A phenylalanine on a β-strand sits at the centre of this site on Sm D2, a small nuclear ribonucleoprotein from Saccharomyces cerevisiae. The binder is an antibody Fv with a heavy chain (HC) and a light chain (LC). All structures and binding outcomes here are predictions, untested by experiment.

Target sequence: MSSQIIDRPKHELSRAELEELEEFEFKHGPMSLINDAMVTRTPVIISLRNNHKIIARVKAFDRHCNMVLENVKELWTEKKGKNVINRERFISKLFLRGDSVIVVLKTPVE

Starting design: VH: QVQLVQSGAEVKKPGASVKVSCKASGYTFTDYYINWMRQAPGQGLEWMGWINADSGDTTYADKFQGRVTFTLDTSISTAYMELSRLRSDDTAVYYCARTDIYSLIDEFDKWGQGTLVTVSS VL: DVVMTQSPLSLPVTLGQPASISCRSSQSIVHPLVGSMLHWYLQKPGQSPQLLIYLVSDRFWGVPDRFSGSGSGTDFTLKISRVEAEDVGVYYCMQALQLPFTFGQGTKLEIK

Here is the predicted structure of the unmutated complex.
Amino acid sequence: MSSQIIDRPKHELSRAELEELEEFEFKHGPMSLINDAMVTRTPVIISLRNNHKIIARVKAFDRHCNMVLENVKELWTEKKGKNVINRERFISKLFLRGDSVIVVLKTPVE
Amino acid sequence: QVQLVQSGAEVKKPGASVKVSCKASGYTFTDYYINWMRQAPGQGLEWMGWINADSGDTTYADKFQGRVTFTLDTSISTAYMELSRLRSDDTAVYYCARTDIYSLIDEFDKWGQGTLVTVSS
Amino acid sequence: DVVMTQSPLSLPVTLGQPASISCRSSQSIVHPLVGSMLHWYLQKPGQSPQLLIYLVSDRFWGVPDRFSGSGSGTDFTLKISRVEAEDVGVYYCMQALQLPFTFGQGTKLEIK
Repeated sequence: MSSQIIDRPKHELSRAELEELEEFEFKHGPMSLINDAMVTRTPVIISLRNNHKIIARVKAFDRHCNMVLENVKELWTEKKGKNVINRERFISKLFLRGDSVIVVLKTPVE
Repeated sequence: QVQLVQSGAEVKKPGASVKVSCKASGYTFTDYYINWMRQAPGQGLEWMGWINADSGDTTYADKFQGRVTFTLDTSISTAYMELSRLRSDDTAVYYCARTDIYSLIDEFDKWGQGTLVTVSS
Repeated sequence: DVVMTQSPLSLPVTLGQPASISCRSSQSIVHPLVGSMLHWYLQKPGQSPQLLIYLVSDRFWGVPDRFSGSGSGTDFTLKISRVEAEDVGVYYCMQALQLPFTFGQGTKLEIK
């Protein structure tokens, strides 16, 4: 990646330069954790805006954090009066909207 | 069970407004968009727009921009659609339907029963 | 706007025979991560629409396996292997790639 490409405003870049910049951002920017987990097939933990958590394998993702997830375990809690009820479900494949994601973490590799 | 229950049929004169309600039950209301569609007699379905039940953000189809308003009362899990300056060609059955905010694929997995709005002089 | 075109608009079918409904989009409705963003709905007489098939070929919960969907890009097909009396109604395709969401004109399936 040319250092000049990453320092210039995006509107000054050609289509080829924009594609090169996107590749660099996937490998070295904030998305690098998701990309690494996808490549190594390491499950991730995803926290959502509705306080649900997802444990899943990332099959694919884009620059907006839209994700195709497999082997999904979704976890959340419900309150019934003073009681807290833990809920879970399994979903074989989930198409997750990226703007719903608060944080993504890799699971520890043992 | 998941339900969307709409308000009853309405008869209006041209130039009036109508406000249709859509009350949700059996699920977390603020996890979904509420879509509004209409179906004129003997015709197909037309998407009017949607409202994010969490943020209140709206998108209106261009055809209805300026005449339709979507609102919420989250305390009773209810969405509203108001259509103003009614014309006879606004006579239709109006439907609400939900779409999961967190889903990328925007399928409408539950629909209300429909509300007939008749506009006649 | 993406125009969705269905054919035929009227489909009389003998009970127990197959049926096939075509849906075409005026432009590609492919999402890079997901594939073709096409859903099918059935509106039975006197009822609201109900989700039948999502993402071209995935049957919604409770939908019998005699319903199948196929296609990609701009050309899509819904098939019923053996039409039953309960299948009567109007079938709509819908694209969900971009706003506004748009429906086909509907195909009215009737038993002749």

Numbering is sequential along each chain, and binder residues carry HC or LC. That phenylalanine, target Phe95, is surrounded by HC Leu104, HC Ile105, LC Val34 and LC Leu55. CDR-H3 makes backbone hydrogen bonds to target Phe95 and Arg97, HC Asp106 forms a salt bridge with Arg97, and HC Asp31 hydrogen-bonds to target Asn50. Each variant is built on and compared with the template, the best design so far.

Is LC L33H a neutral change as far as binding goes?

Result: No, it is predicted to be highly detrimental. In CDR-L1, LC Leu33 rests against target Ala60, Phe61, Asn66 and Val68. With histidine, the binder has no reliable placement. This largely nonpolar patch probably suits leucine better than a polar ring, and the template stays.

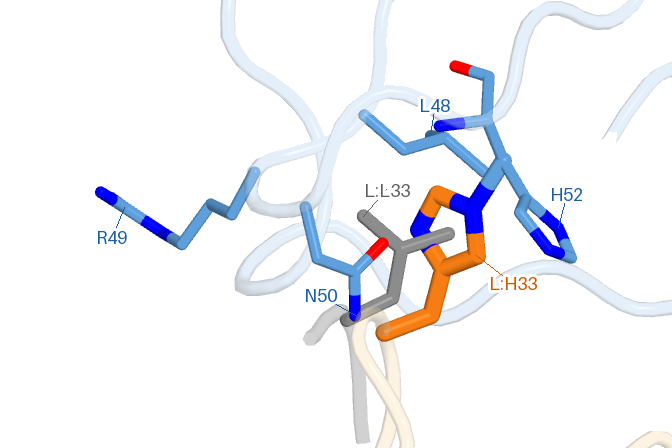
LC L33H near target Leu48, Arg49, Asn50 and His52, with the template overlaid on the variant's pose (old side chain gray, new orange, target residues blue). Each close-up shows one of several predicted models, with close polar atoms joined by dashes; the text counts only contacts that most of the models share.

How would you characterise the binding outcome of LC H31S?

Result: Predicted binding is impaired. LC His31, in CDR-L1, only grazes target Asp62 and Asn66, and serine makes no lasting contact. LC Tyr54 gains contact with target Phe95 without making up the difference. The histidine, which is kept, may help through its light contacts or by shaping the loop.

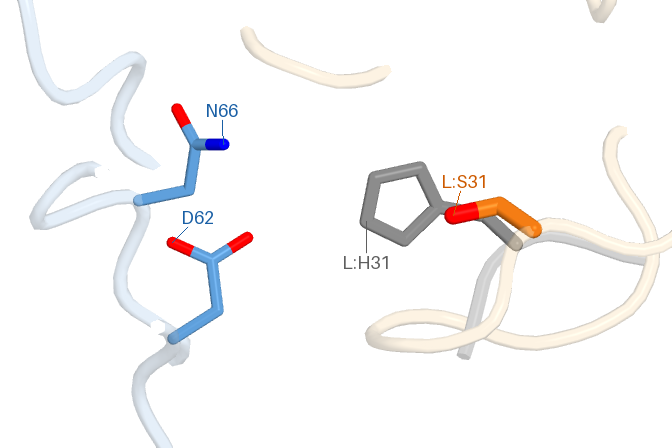
LC H31S beside target Asp62 and Asn66.

How does the HC L104W variant fare compared with the template?

Result: It fares far worse in the prediction and is dropped. HC Leu104, in CDR-H3, lies against target Asn66 and Phe95 while its backbone hydrogen-bonds to that of Phe95. Tryptophan leaves the binding arrangement uncertain, perhaps because its double ring is too bulky for this space.

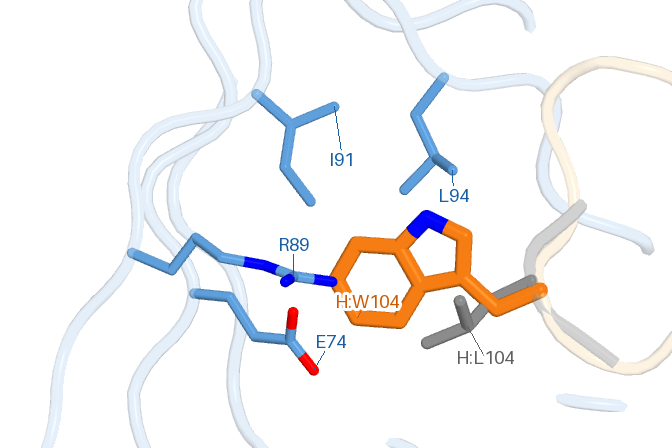
HC L104W near target Glu74, Arg89, Ile91 and Leu94, with the template overlaid on the variant's pose.

Does HC S103Y weaken or strengthen binding?

Result: Neither; modelled binding is about steady, and serine stays. HC Ser103, in CDR-H3, only brushes target Phe95 and Arg97. Tyrosine lies along target Leu94, Phe95 and Leu96, with a backbone hydrogen bond to Arg97. Target Arg49 gains a salt bridge with HC Asp54 and contact with HC Tyr102, and HC Leu104 reaches target Leu96. However, HC Tyr102 loses its hydrogen bond to target Asn50, so gains and costs may cancel.

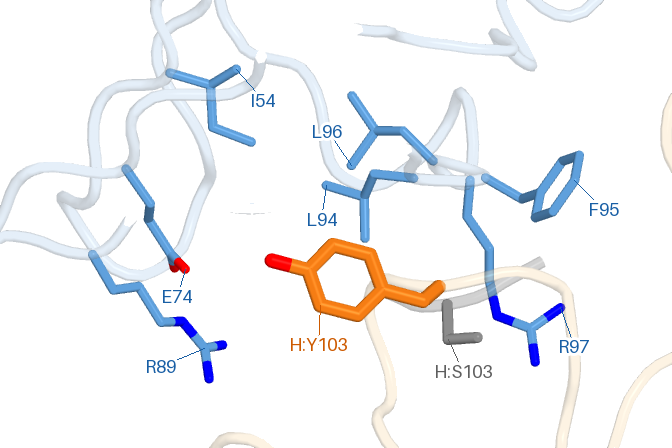
HC S103Y with nearby target residues, including Leu94, Phe95, Leu96 and Arg97.

Does HC L104N make this binder stickier to the target?

Result: No, it is predicted to be much less sticky. Leucine's fit against target Asn66 and Phe95 gives way to a complex that cannot be modelled with confidence. Asparagine is similar in size but polar, which suggests that the position needs hydrophobic character. Leucine stays.

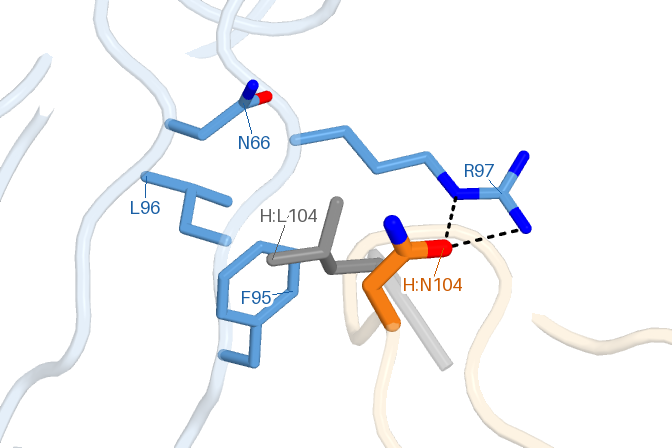
HC L104N beside target Asn66, Phe95, Leu96 and Arg97.

What's the verdict on HC I105L?

Result: Favourable: predicted binding improves, and this variant becomes the template. Both isomers contact target Phe95 from CDR-H3. The gains appear nearby, where HC Tyr102 reaches target Leu48 and HC Leu104 adds target Leu96 and Arg97. The altered shape may let the loop settle more closely against the target.

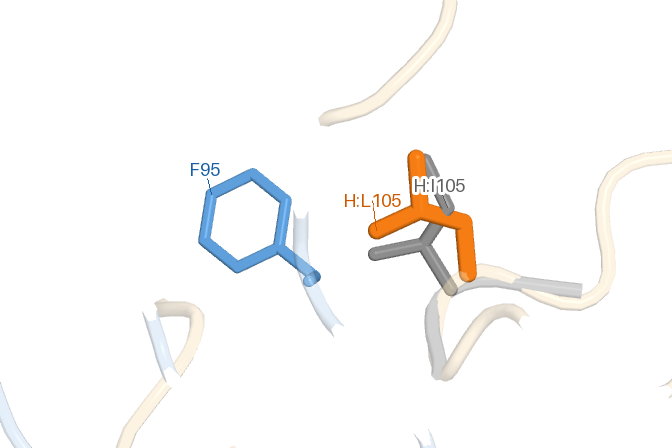
HC I105L beside target Phe95.

Is LC S36D a neutral substitution for binding?

Result: Yes, it is computed to be about neutral and is not carried forward. Neither serine nor aspartate keeps contact with the target from this CDR-L1 position, so the added negative charge appears to have no partner there.

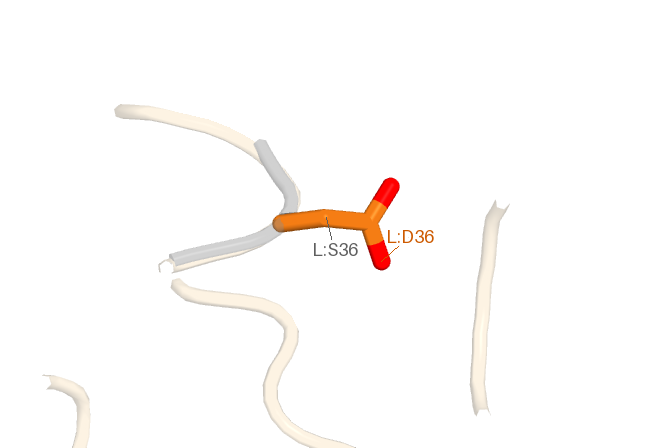
LC S36D, with no target residue close enough to draw.

How would you characterise the effect of HC L104Q on binding?

Result: Predicted binding is severely impaired, so the template stands. HC Leu104 now touches target Asn66, Phe95, Leu96 and Arg97, whereas glutamine yields no trustworthy arrangement. As with asparagine, the likely cost is burying a polar amide where a hydrocarbon fits.

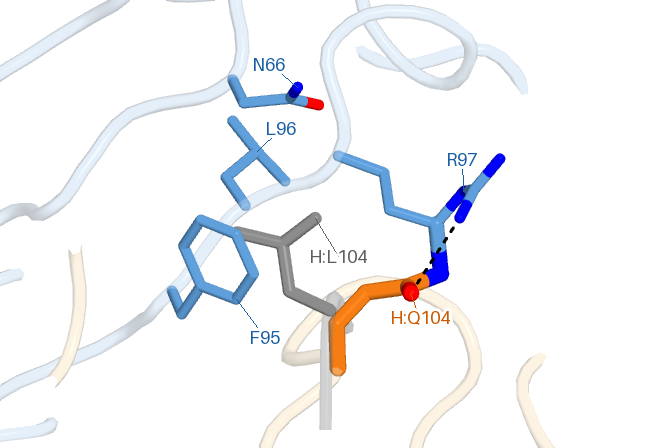
HC L104Q beside target Asn66, Phe95, Leu96 and Arg97.

How does HC L104V compare with the template?

Result: It is predicted to fare worse and is set aside. Valine keeps the backbone hydrogen bond and packing with target Phe95 but gives up Asn66, Leu96 and Arg97. HC Tyr102 also loses target Leu48. Valine is hydrophobic but apparently too short to fill the space leucine occupies.

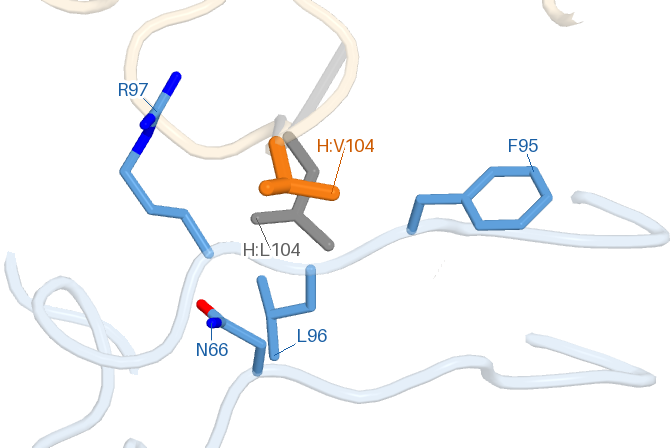
HC L104V beside target Asn66, Phe95, Leu96 and Arg97.

Does HC Y102F weaken or strengthen binding?

Result: It slightly strengthens predicted binding and joins the template. In CDR-H3, either ring sits against target Leu48, Asn50 and Ser100, and the backbone pairing with Arg97 persists. Removing the hydroxyl removes a hydrogen bond to the Asn50 backbone, which may not repay the cost of taking that polar group out of water.

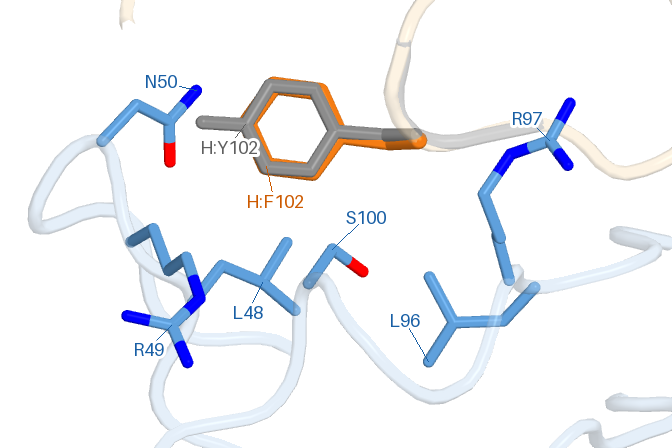
HC Y102F with nearby target residues, including Leu48, Asn50, Arg97 and Ser100.

Does HC L105V make the binder stickier?

Result: Yes, it is modelled as stickier and becomes the template. Valine contacts target Phe95 as leucine does, and LC Leu33 picks up target Val68, a contact also seen in the starting design. A smaller side chain may ease the fit around Phe95, though the contacts do not fully explain the gain.

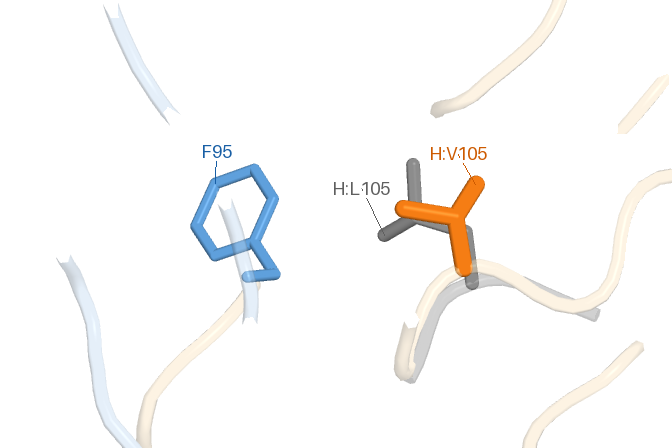
HC L105V beside target Phe95.

What's the verdict on LC S36D in this updated template?

Result: Neutral, with predicted binding essentially unchanged. Neither side chain engages the target steadily. LC Leu33 loses contact with target Ala60 at no evident cost, and serine is retained.

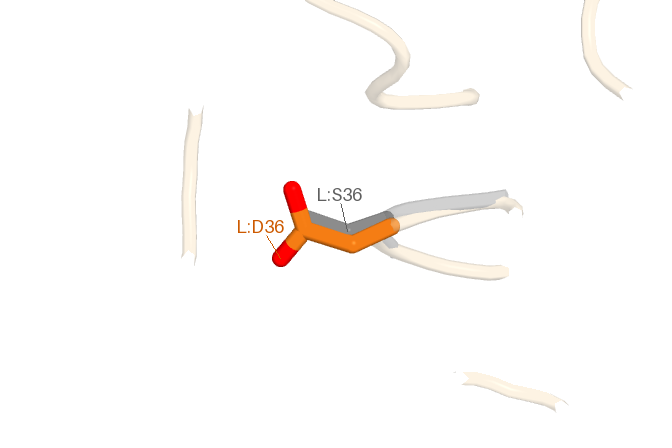
LC S36D, with no target residue within drawing range.

Is HC S103Y a neutral change in the current template?

Result: No, here it is predicted to be detrimental and is dropped. HC Ser103 already has the backbone hydrogen bond to target Arg97. Tyrosine keeps it, hydrogen-bonds to target Glu74 and touches Leu94 and Leu96, but HC Phe102 trades target Leu48 for Arg49. That lost hydrophobic contact may explain why a previously neutral substitution now carries a cost.

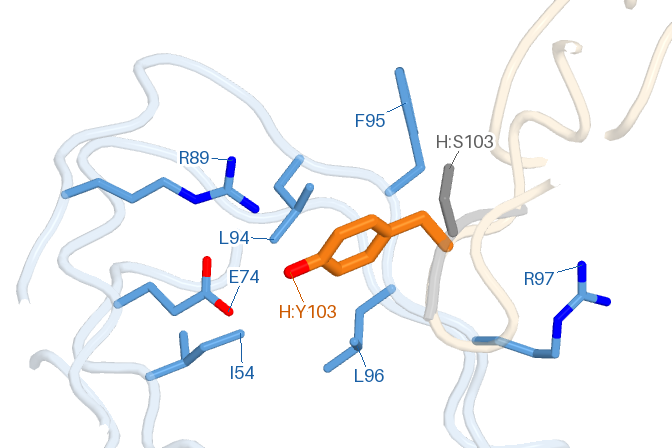
HC S103Y with nearby target residues, including Glu74, Leu94, Leu96 and Arg97.

How would you characterise the binding outcome of HC F102E?

Result: Computed binding is about unchanged, and phenylalanine stays. Glutamate gives up the ring's contacts with target Leu48, Asn50 and Ser100 but keeps the backbone pairing with Arg97. It forms a salt bridge with target Arg89 while sitting near the like charge of Glu74, and HC Ile101 gains a backbone hydrogen bond to target Ser100. The new polar bonds seem to offset the repulsion and lost packing.

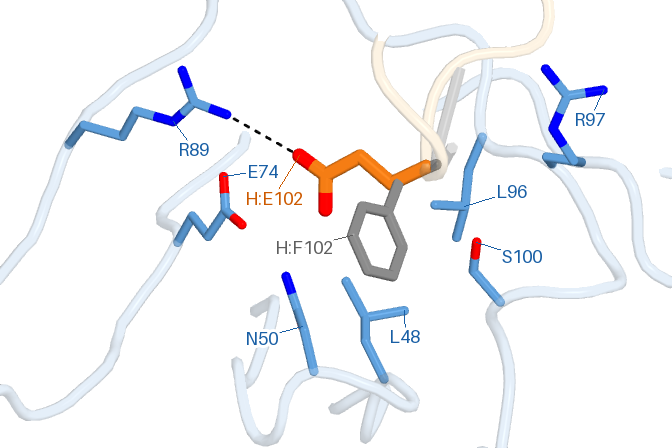
HC F102E with nearby target residues, including Leu48, Asn50, Glu74, Arg89 and Ser100.

How does LC V34W fare against the target, relative to the template?

Result: It is predicted to fare much worse and is discarded. LC Val34, in CDR-L1, sits against target Phe95. With tryptophan, no dependable binding mode emerges, probably because the crowded space around that ring cannot take so large a side chain.

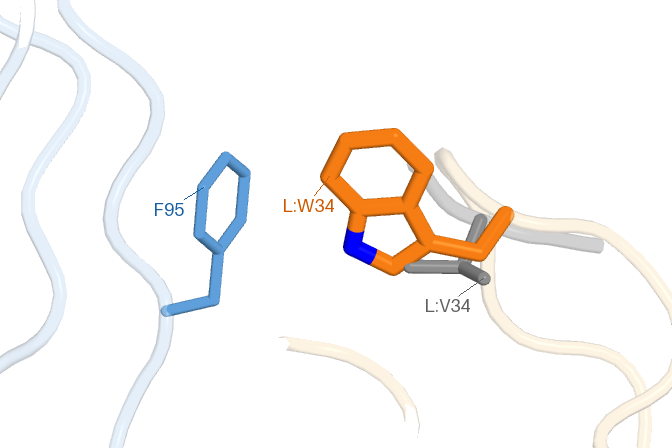
LC V34W near target Phe95, with the template overlaid on the variant's pose.

Does LC L55Y weaken or strengthen binding?

Result: It greatly weakens predicted binding, so leucine stays. Both side chains contact target Phe95 from CDR-L2. LC Asp58 gains a salt bridge with target Lys93, and LC Leu33 trades target Asp62 for Met67. Meanwhile HC Phe102 loses target Leu48 and HC Leu104 loses target Leu96, suggesting that the larger ring shifts CDR-H3 out of its close fit.

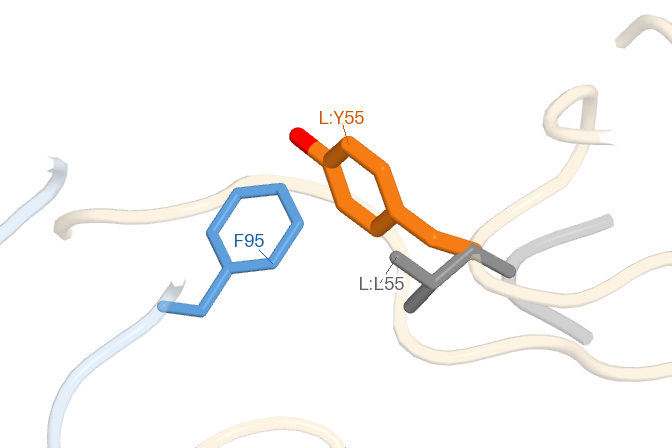
LC L55Y beside target Phe95.

The best design overall carries HC Y102F and HC I105V, the latter reached by way of leucine. It is predicted to bind far better than the starting design, with moderate confidence in the modelled interface.

Final design: VH: QVQLVQSGAEVKKPGASVKVSCKASGYTFTDYYINWMRQAPGQGLEWMGWINADSGDTTYADKFQGRVTFTLDTSISTAYMELSRLRSDDTAVYYCARTDIFSLVDEFDKWGQGTLVTVSS VL: DVVMTQSPLSLPVTLGQPASISCRSSQSIVHPLVGSMLHWYLQKPGQSPQLLIYLVSDRFWGVPDRFSGSGSGTDFTLKISRVEAEDVGVYYCMQALQLPFTFGQGTKLEIK

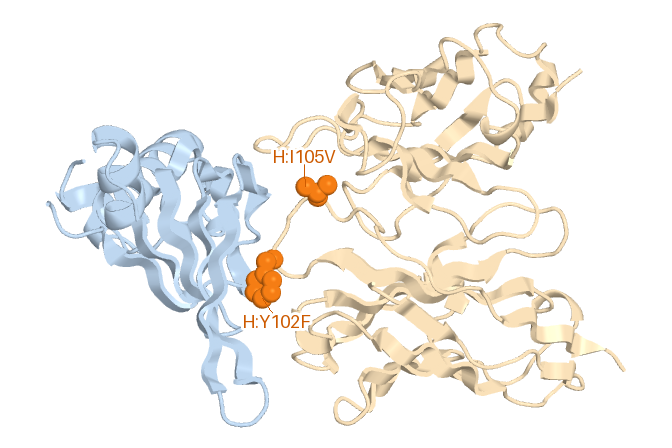
The whole final complex, with the target pale blue, the binder pale orange and the side chains of HC Y102F and HC I105V as orange spheres.

For this target, the predictions favour compact aliphatic side chains around target Phe95: HC Leu104, HC Val105, LC Val34 and LC Leu55. At HC 104, leucine beats the shorter, bulkier and polar alternatives tried, while at HC 105 valine beats leucine, which beats isoleucine. LC Leu33 covers the neighbouring nonpolar patch, and histidine is preferred to serine at LC 31.

The favoured designs also keep the CDR-H3 backbone bonded to target Phe95 and Arg97. HC 102 is more permissive, with phenylalanine slightly ahead of tyrosine and about level with glutamate, and serine suffices at HC 103. HC Asp31 and HC Asp106 retain their polar bonds to target Asn50 and Arg97, though no variant tests them. The predictions argue against large aromatics at HC 104, LC 34 or LC 55, against polar side chains at HC 104 or LC 33, and against gaining outlying contacts at the expense of CDR-H3 packing.